Nanobody design against an antitoxin SocA-like Panacea domain-containing protein

Target, from Hymenobacteraceae: MNTAFFDYEKAMQALLYVVSELKAPTLHQAFKALYFAEQDYLGNYGNTMLGDTFIKMEAGPVPSRIYHLVQMADGRYNGNWLGTLGIQYAKQNIEVIQGKRLSALVAPDLDYLAGTEKDCLDKAIAFCRNRSFADLKSLSHDAAWDAADMNREMDRLKIAEAGGADESALSYLGESLANNDYCSL

Starting nanobody, numbered sequentially along its chain: QVQLQESGGGLVQAGDSLRLSCTTSGSLFSIYDMGWFRQAPGEEREFGASISNLGRTNYADSVKGRFTISRDNAKNTVYLQMNSLKAEDTAVYYCAAILTLRGLPRYAEYYWGQGTQVTVSS

Computed backbone of the complex, before any changes:
């Protein structure tokens, strides 16, 4: 696992876009939209969109570093990943309302998102908009979630496969992910 | 909510060609898979052709080789070119916008047009 780089500014813009379009969603709804968009992108374009890892949790997959940004905004982050400037950045961009919902404090900067990435986000947002917590939980308990240990990382190749990626898409994705790790060093 | 409007139906002779159009409202066209379905009197609605948001096409065996589905994202429009029409092709043709995630086809949401009548006389 390579921890050298995570583009937290791009990830924040993706989160802000989801939150703005869903109009103050729950954390759960926002995170499932991000999961389904990432899953779709991995299979369709053969690379990660968010650059984040997804953690197996009871209610479904959770994007690890994006959740840390939400915790920073909420005053509940206990780590030192981005320091005090990172906490300030998170608080300036996003708000947690009553511990349950997310509200964008600024408009998303779509220059951070390629057209193909926005398409995947738009599709996932539309899919999640009218679905209940129970539906989204159940739908996100896919084969990749099943294969992981509770509170551990889900495998990106399994995420893509669970999202319907065929053998050639998985082979391409495997090469892309290996190259990303090399370049990040 | 997505809205769909079909056009181009009518009465034609067997062997003729006909082109159906379906226009959607809004900027969401590019996220939908699009399809043409048909329903003869007294029958269940059946799949004819589909085109994914990425351009991949699929056809029912009964129309393969005779029908061609295409889309123009700039015009928010999907087309069905129907060649070598047969009496058996007589039906109401419905345009569908299909919201689905790649791994969850069983949970697809369908939005339907009002339909356009195609009648093929012998």
């Amino acid at each position: 696992m390579n921890t050298a780089f995570f583009d937290y500014e791009k990830a924040m813009q993706a989160l802000l876009y989801v939150v703005s379009e869903l109009k103050a969603p729950t954390l759960h709804q926002a995170f499932k939209a991000l999961y389904f968009a990432e899953q779709d992108y991995l299979g369709n374009y053969g690379n990660t969109m968010l650059g984040d890892t997804f953690i197996k949790m009871e209610a479904g997959p959770v994007p690890s570093r994006i959740y840390h940004l939400v915790q920073m905004a909420d005053g509940r982050y206990n780590g030192n990943w981005l320091g005090t400037l990172g906490i300030q950045y998170a608080k300036q961009n996003i708000e947690v309302i009553q511990g349950k919902r997310l509200s964008a404090l600024v408009a998303p900067d779509l220059d951070y998102l390629a057209g193909t990435e926005k398409d995947c986000l738009d599709k996932a947002i539309a899919f999640c908009r009218n679905r209940s917590f129970a539906d989204l939980k159940s739908l996100s308990h896919d084969a990749a979630w099943d294969a992981a240990d509770m509170n551990r990382e889900m495998d990106r190749l399994k995420i893509a496969e669970a999202g319907g990626a065929d053998e050639s898409a998985l082979s391409y994705l495997g090469e892309s992910l290996a190259n990303n790790d090399y370049c990040s060093l | 909510q997505v809205q769909l409007q079909e056009s181009g139906g009518g009465l034609v002779q067997a062997g003729d060609s006909l082109r159906l159009s379906c226009t959607t409202s809004g900027s969401l066209f590019s996220i939908y898979d699009m399809g043409w379905f048909r329903q003869a009197p007294g029958e269940e609605r059946e799949f004819g052709a589909s085109i994914s948001n990425l351009g991949r096409t699929n056809y029912a065996d009964s129309v393969k080789g005779r029908f061609t589905i295409s889309r123009d994202n700039a015009k928010n429009t999907v087309y069905l070119q129907m060649n070598s029409l047969k009496a058996e092709d007589t039906a109401v043709y419905y345009c569908a916008a299909i919201l689905t995630l790649r791994g969850l086809p069983r949970y697809a949401e369908y939005y339907w047009g009002q339909g356009t009548q195609v009648t093929v006389s012998s």

All structures and effects here are computed predictions, not measurements.

Problem: How does the swap G103R, in the binder's CDR3, compare with the starting design?

Solution: It is predicted to weaken binding. Gly103 forms a backbone-to-backbone hydrogen bond with the target's Gly163, an approach that may leave little room for arginine. The candidate cannot be placed reliably, so the starting design remains the current lead.

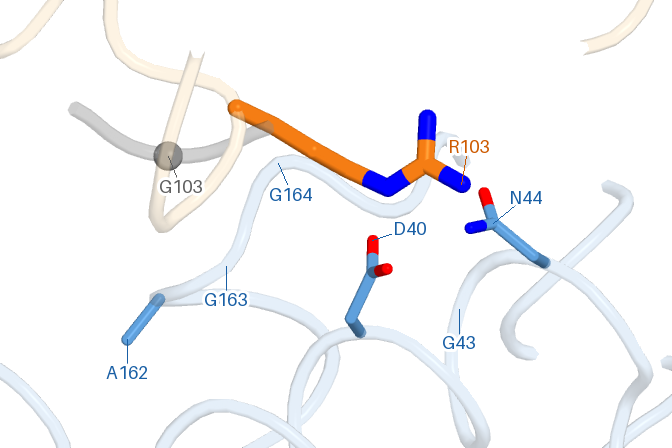
G103R overlaid on the earlier pose near target Asp40, Asn44 and Gly163, with the old side chain gray, the new one orange and target residues blue. Dashes in these pictures mark polar contacts in a single prediction; the text follows the consensus of the predictions, so the two can differ.

Problem: What happens with L101F and Y107A together in CDR3?

Solution: The modelled interface improves greatly, making this the current lead. Phe101 keeps leucine's contacts with target Phe36, Lys123 and Phe127 and adds Asp40 and Ala124, perhaps filling the site better. Ala107, like tyrosine, meets target Phe127 and Leu139 and hydrogen-bonds through its backbone to Arg131. Other contacts shift too, and neither swap alone can be credited.

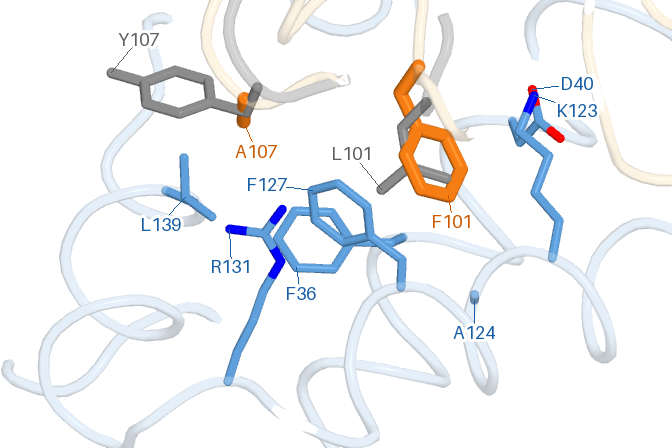
L101F and Y107A with target Phe36, Lys123, Phe127, Arg131 and Leu139.

Problem: What follows from R56F in CDR2 plus F101E in CDR3?

Solution: The predicted loss is large. Arg56 only grazes the target's Asn44, whereas Phe101 nestles between its Phe36 and Phe127, near Asp40. Glutamate would bring charge beside aromatic rings and another acid, a plausible cause, but the swaps are combined and no dependable pose emerges.

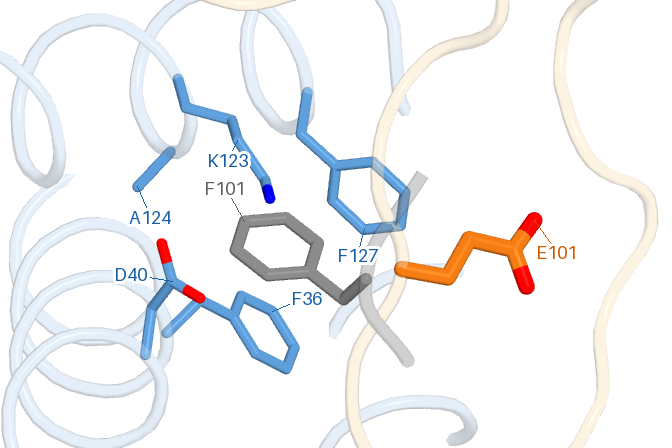
F101E overlaid on the earlier pose near target Phe36, Asp40 and Phe127.

Problem: How does T100G, in CDR3, fare?

Solution: It is predicted to strengthen binding and joins the current lead. Both threonine and glycine hydrogen-bond to target Lys123 through the backbone, while the binder's Leu99 loses touch with target Phe127. The contacts do not explain the gain; glycine may let the loop settle more easily.

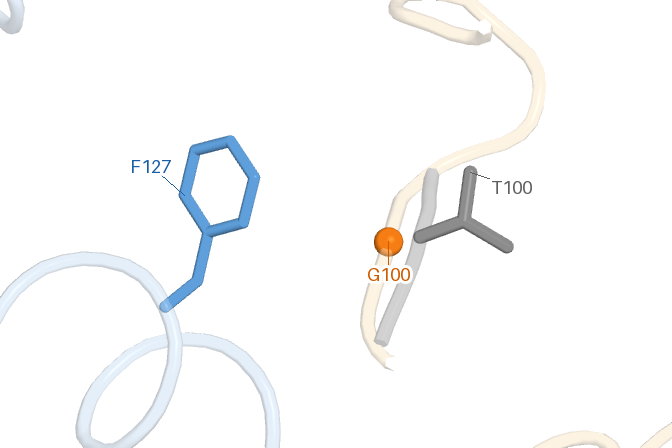
T100G with target Phe127.

Problem: What does G103F do in CDR3?

Solution: The modelled interface deteriorates, and Gly103 stays. Phenylalanine rests against target Gln39, Asp40 and Gly163, but the backbone hydrogen bond to Gly163 disappears, as does the contact of binder Arg102 with target Gly164. Together with G103R, this suggests that bulk here obstructs a close backbone approach.

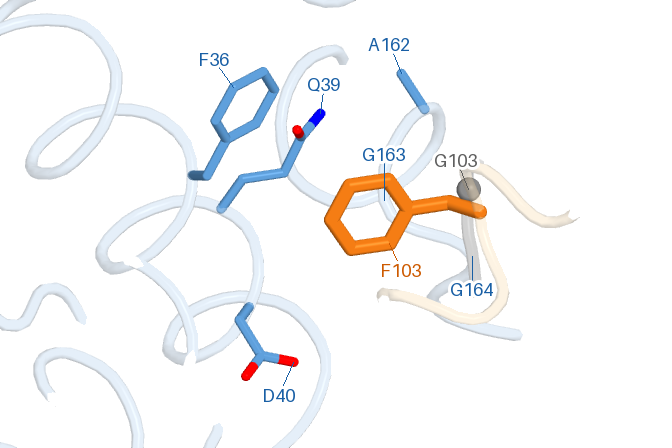
G103F with target Gln39, Asp40, Gly163 and Gly164.

Problem: What comes of pairing F101L with A107D in CDR3?

Solution: Binding is predicted to weaken sharply, so neither is kept. Leu101 retains target Phe36 and Phe127 but gives up Asp40, Lys123 and Ala124. Asp107 keeps the backbone bond to target Arg131 and the Leu139 contact but loses Phe127. Reduced filling and charge beside a nonpolar surface could both contribute.

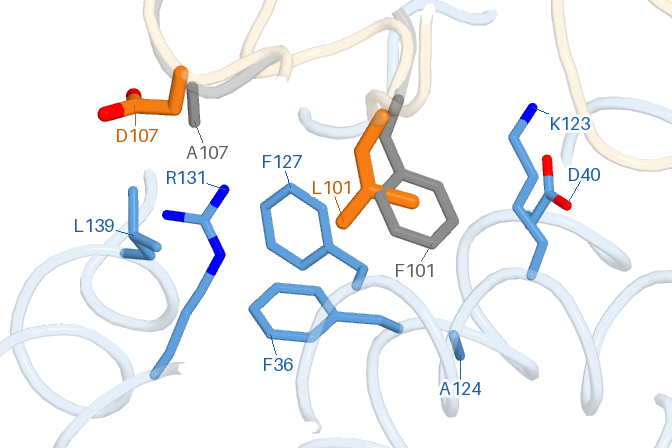
F101L and A107D with target Phe36, Lys123, Phe127, Arg131 and Leu139.

Problem: What is the effect of I31P in CDR1?

Solution: The result is a predicted loss, and Ile31 stays. Proline keeps isoleucine's contacts with target Asp122 and Lys123 and adds Ala126, while binder Leu99 regains target Phe127. These additions do not account for the decline; proline's rigid backbone may suit the loop poorly.

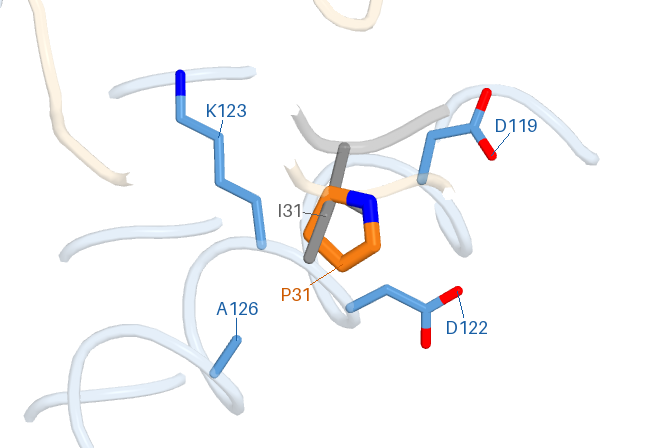
I31P with target Asp122, Lys123 and Ala126.

Problem: How do G100D and L104E, both in CDR3, perform?

Solution: The modelled interface deteriorates severely, with no trustworthy pose. In the current lead, Gly100 bonds to target Lys123 through its backbone, and Leu104 lies against target Phe36, Phe127 and Leu139. Burying glutamate there would probably be costly, although Asp100 may share the blame.

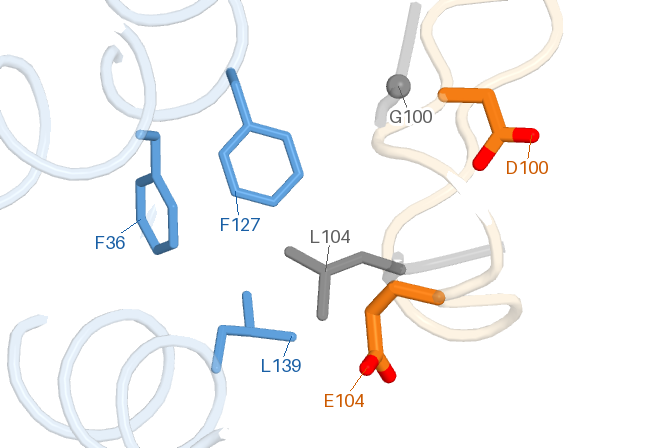
L104E and G100D with target Phe36, Phe127 and Leu139.

Problem: What does E109T do in CDR3?

Solution: Predicted binding is essentially unchanged, and the current lead stands. Glu109 forms a salt bridge with target Arg131, which threonine merely brushes. The bridge apparently adds little, perhaps because water competes for both charges.

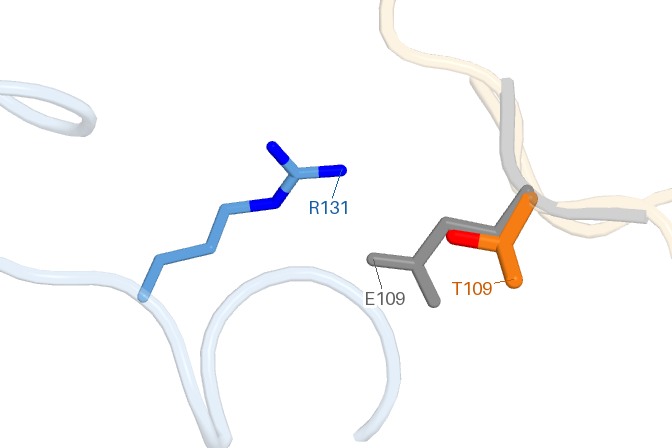
E109T with target Arg131.

Problem: How does S30R, in CDR1, compare with the current lead?

Solution: It brings a predicted gain and is carried forward. Serine hardly reaches the target's Asp119, whereas the longer, positively charged arginine forms a salt bridge with it, the likely source of the improvement.

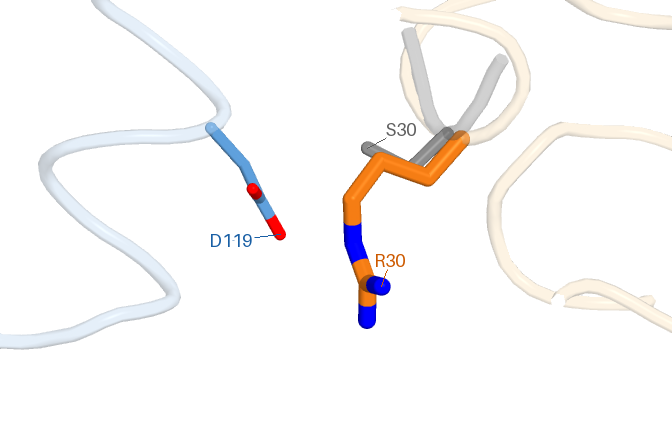
S30R with target Asp119.

Problem: What happens with F101I in CDR3?

Solution: It is predicted to weaken binding greatly, so Phe101 stays. Isoleucine holds only target Phe127, losing Phe36, Asp40, Lys123 and Ala124. Binder Leu104 also parts from target Phe36 and Phe127. Being hydrophobic seems insufficient: the ring's size and flat shape probably fill the site and support neighbouring packing.

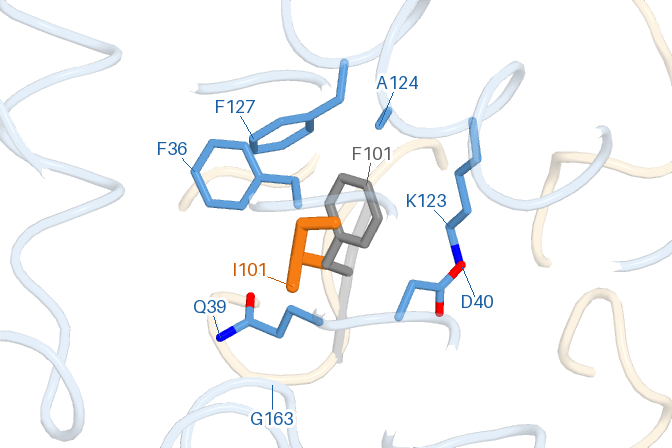
F101I with target Phe36, Asp40, Lys123, Ala124 and Phe127.

Problem: What follows from L99E with R102T in CDR3?

Solution: A large predicted loss follows, and the candidate has no reliable placement. In the current lead, Leu99 covers target Ala126, while Arg102 hydrogen-bonds to target Asn44 and lies along Gly164. Glutamate may suit the nonpolar spot poorly and threonine may be too short, but their effects cannot be separated.

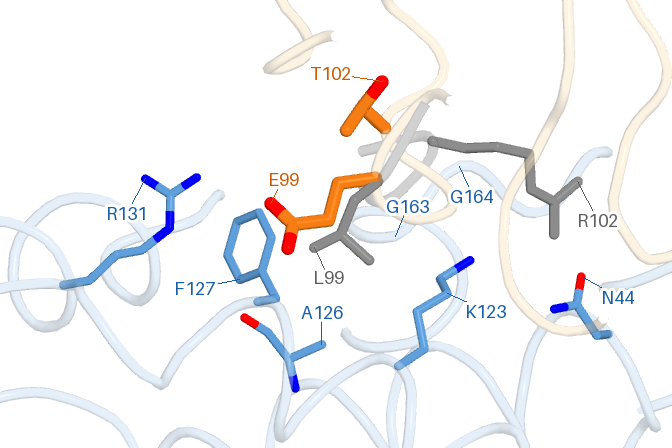
R102T and L99E overlaid on the earlier pose near target Asn44, Ala126 and Gly164.

Problem: How does restoring the original CDR3 residues through G100T and F101L turn out?

Solution: The modelled interface deteriorates, and both swaps are dropped. Thr100 only skims target Lys123, without glycine's backbone bond. Leu101 keeps target Phe36, Lys123 and Phe127 but misses Asp40 and Ala124. This fits a preference for glycine followed by phenylalanine, without showing which matters more.

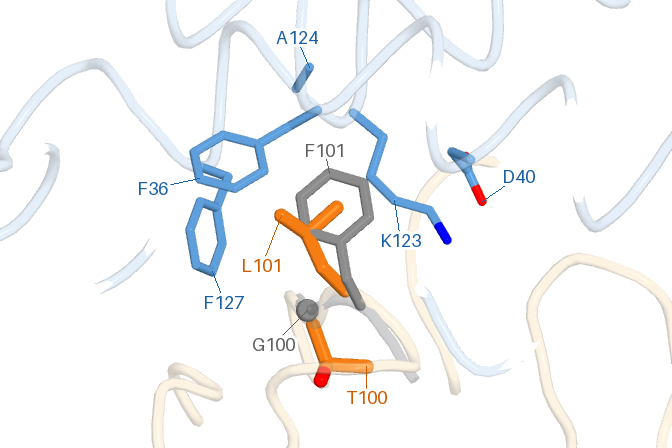
F101L and G100T with target Phe36, Asp40, Lys123, Ala124 and Phe127.

Problem: What comes of R56H in CDR2 alongside A107I in CDR3?

Solution: Binding is predicted to weaken substantially, so the current lead stands. His56 lacks even arginine's faint contact with target Asn44. Ile107 still meets target Phe127 and Leu139 but loses the backbone bond to Arg131. Tyrosine, alanine and aspartate all keep that bond, so branching near the backbone may matter more than size, though His56 could also contribute.

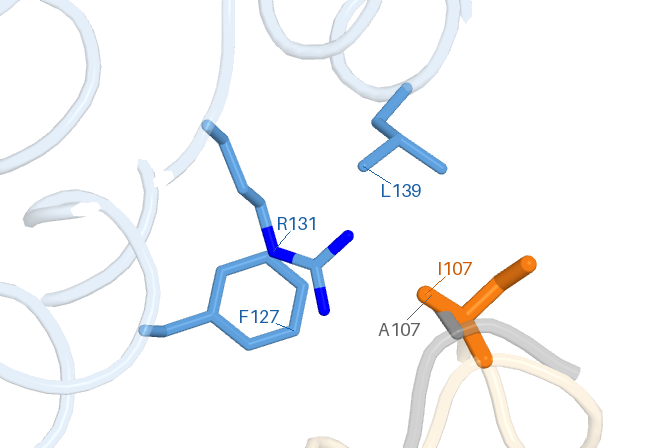
A107I with target Phe127, Arg131 and Leu139.

Problem: What is the effect of L99A in CDR3?

Solution: The predicted loss is large, and Leu99 stays. Alanine gives up leucine's contact with target Ala126 and finds no lasting replacement. Binder Ile31 gains target Asp119, but binder Ala107 leaves target Leu139 and Glu109 loses its bridge to target Arg131. Leucine may therefore brace CDR3 as well as touch the target.

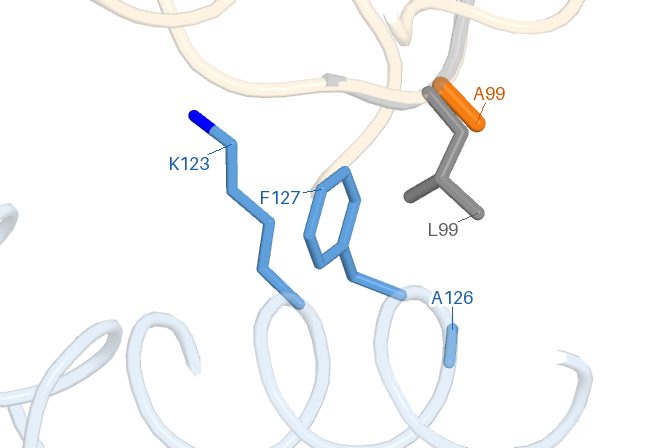
L99A with target Lys123, Ala126 and Phe127.

The best design overall carries S30R, T100G, L101F and Y107A. Its interface is confidently modelled, with a large predicted gain over the start.

Final nanobody: QVQLQESGGGLVQAGDSLRLSCTTSGSLFRIYDMGWFRQAPGEEREFGASISNLGRTNYADSVKGRFTISRDNAKNTVYLQMNSLKAEDTAVYYCAAILGFRGLPRAAEYYWGQGTQVTVSS

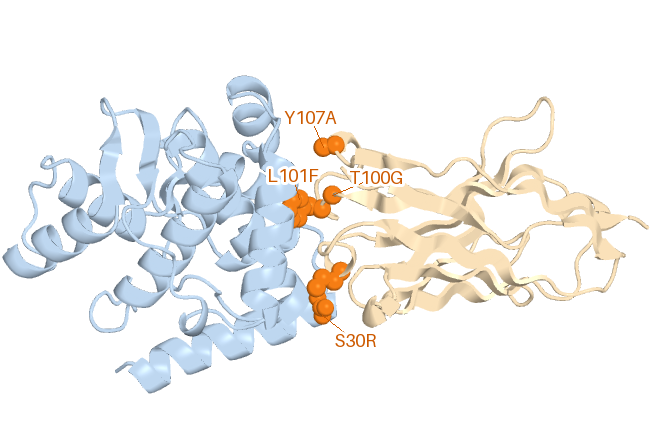
The final complex, with the target pale blue, the binder pale orange and side chains that differ from the start as orange spheres.

The predictions favor a binder whose CDR3 covers the target's nonpolar surface around Phe36, Ala126, Phe127 and Leu139. They favor an aromatic ring at binder position 101 and leucine at 99, with Leu104 alongside, though that position is never varied alone. Glycine is preferred at 100 and 103, whose backbones bond to target Lys123 and Gly163. Alanine suffices at 107, preserving the backbone bond to target Arg131, and Arg102 supplies a hydrogen bond to target Asn44.

In CDR1, the predictions favor arginine at 30, facing target Asp119, and isoleucine over proline at 31. The salt bridge from binder Glu109 appears dispensable. They disfavor bulk at 103 and smaller side chains at 99 or 101. Acidic residues at 99, 100, 101, 104 or 107, and isoleucine at 107, also look unfavorable, although that evidence comes only from paired swaps.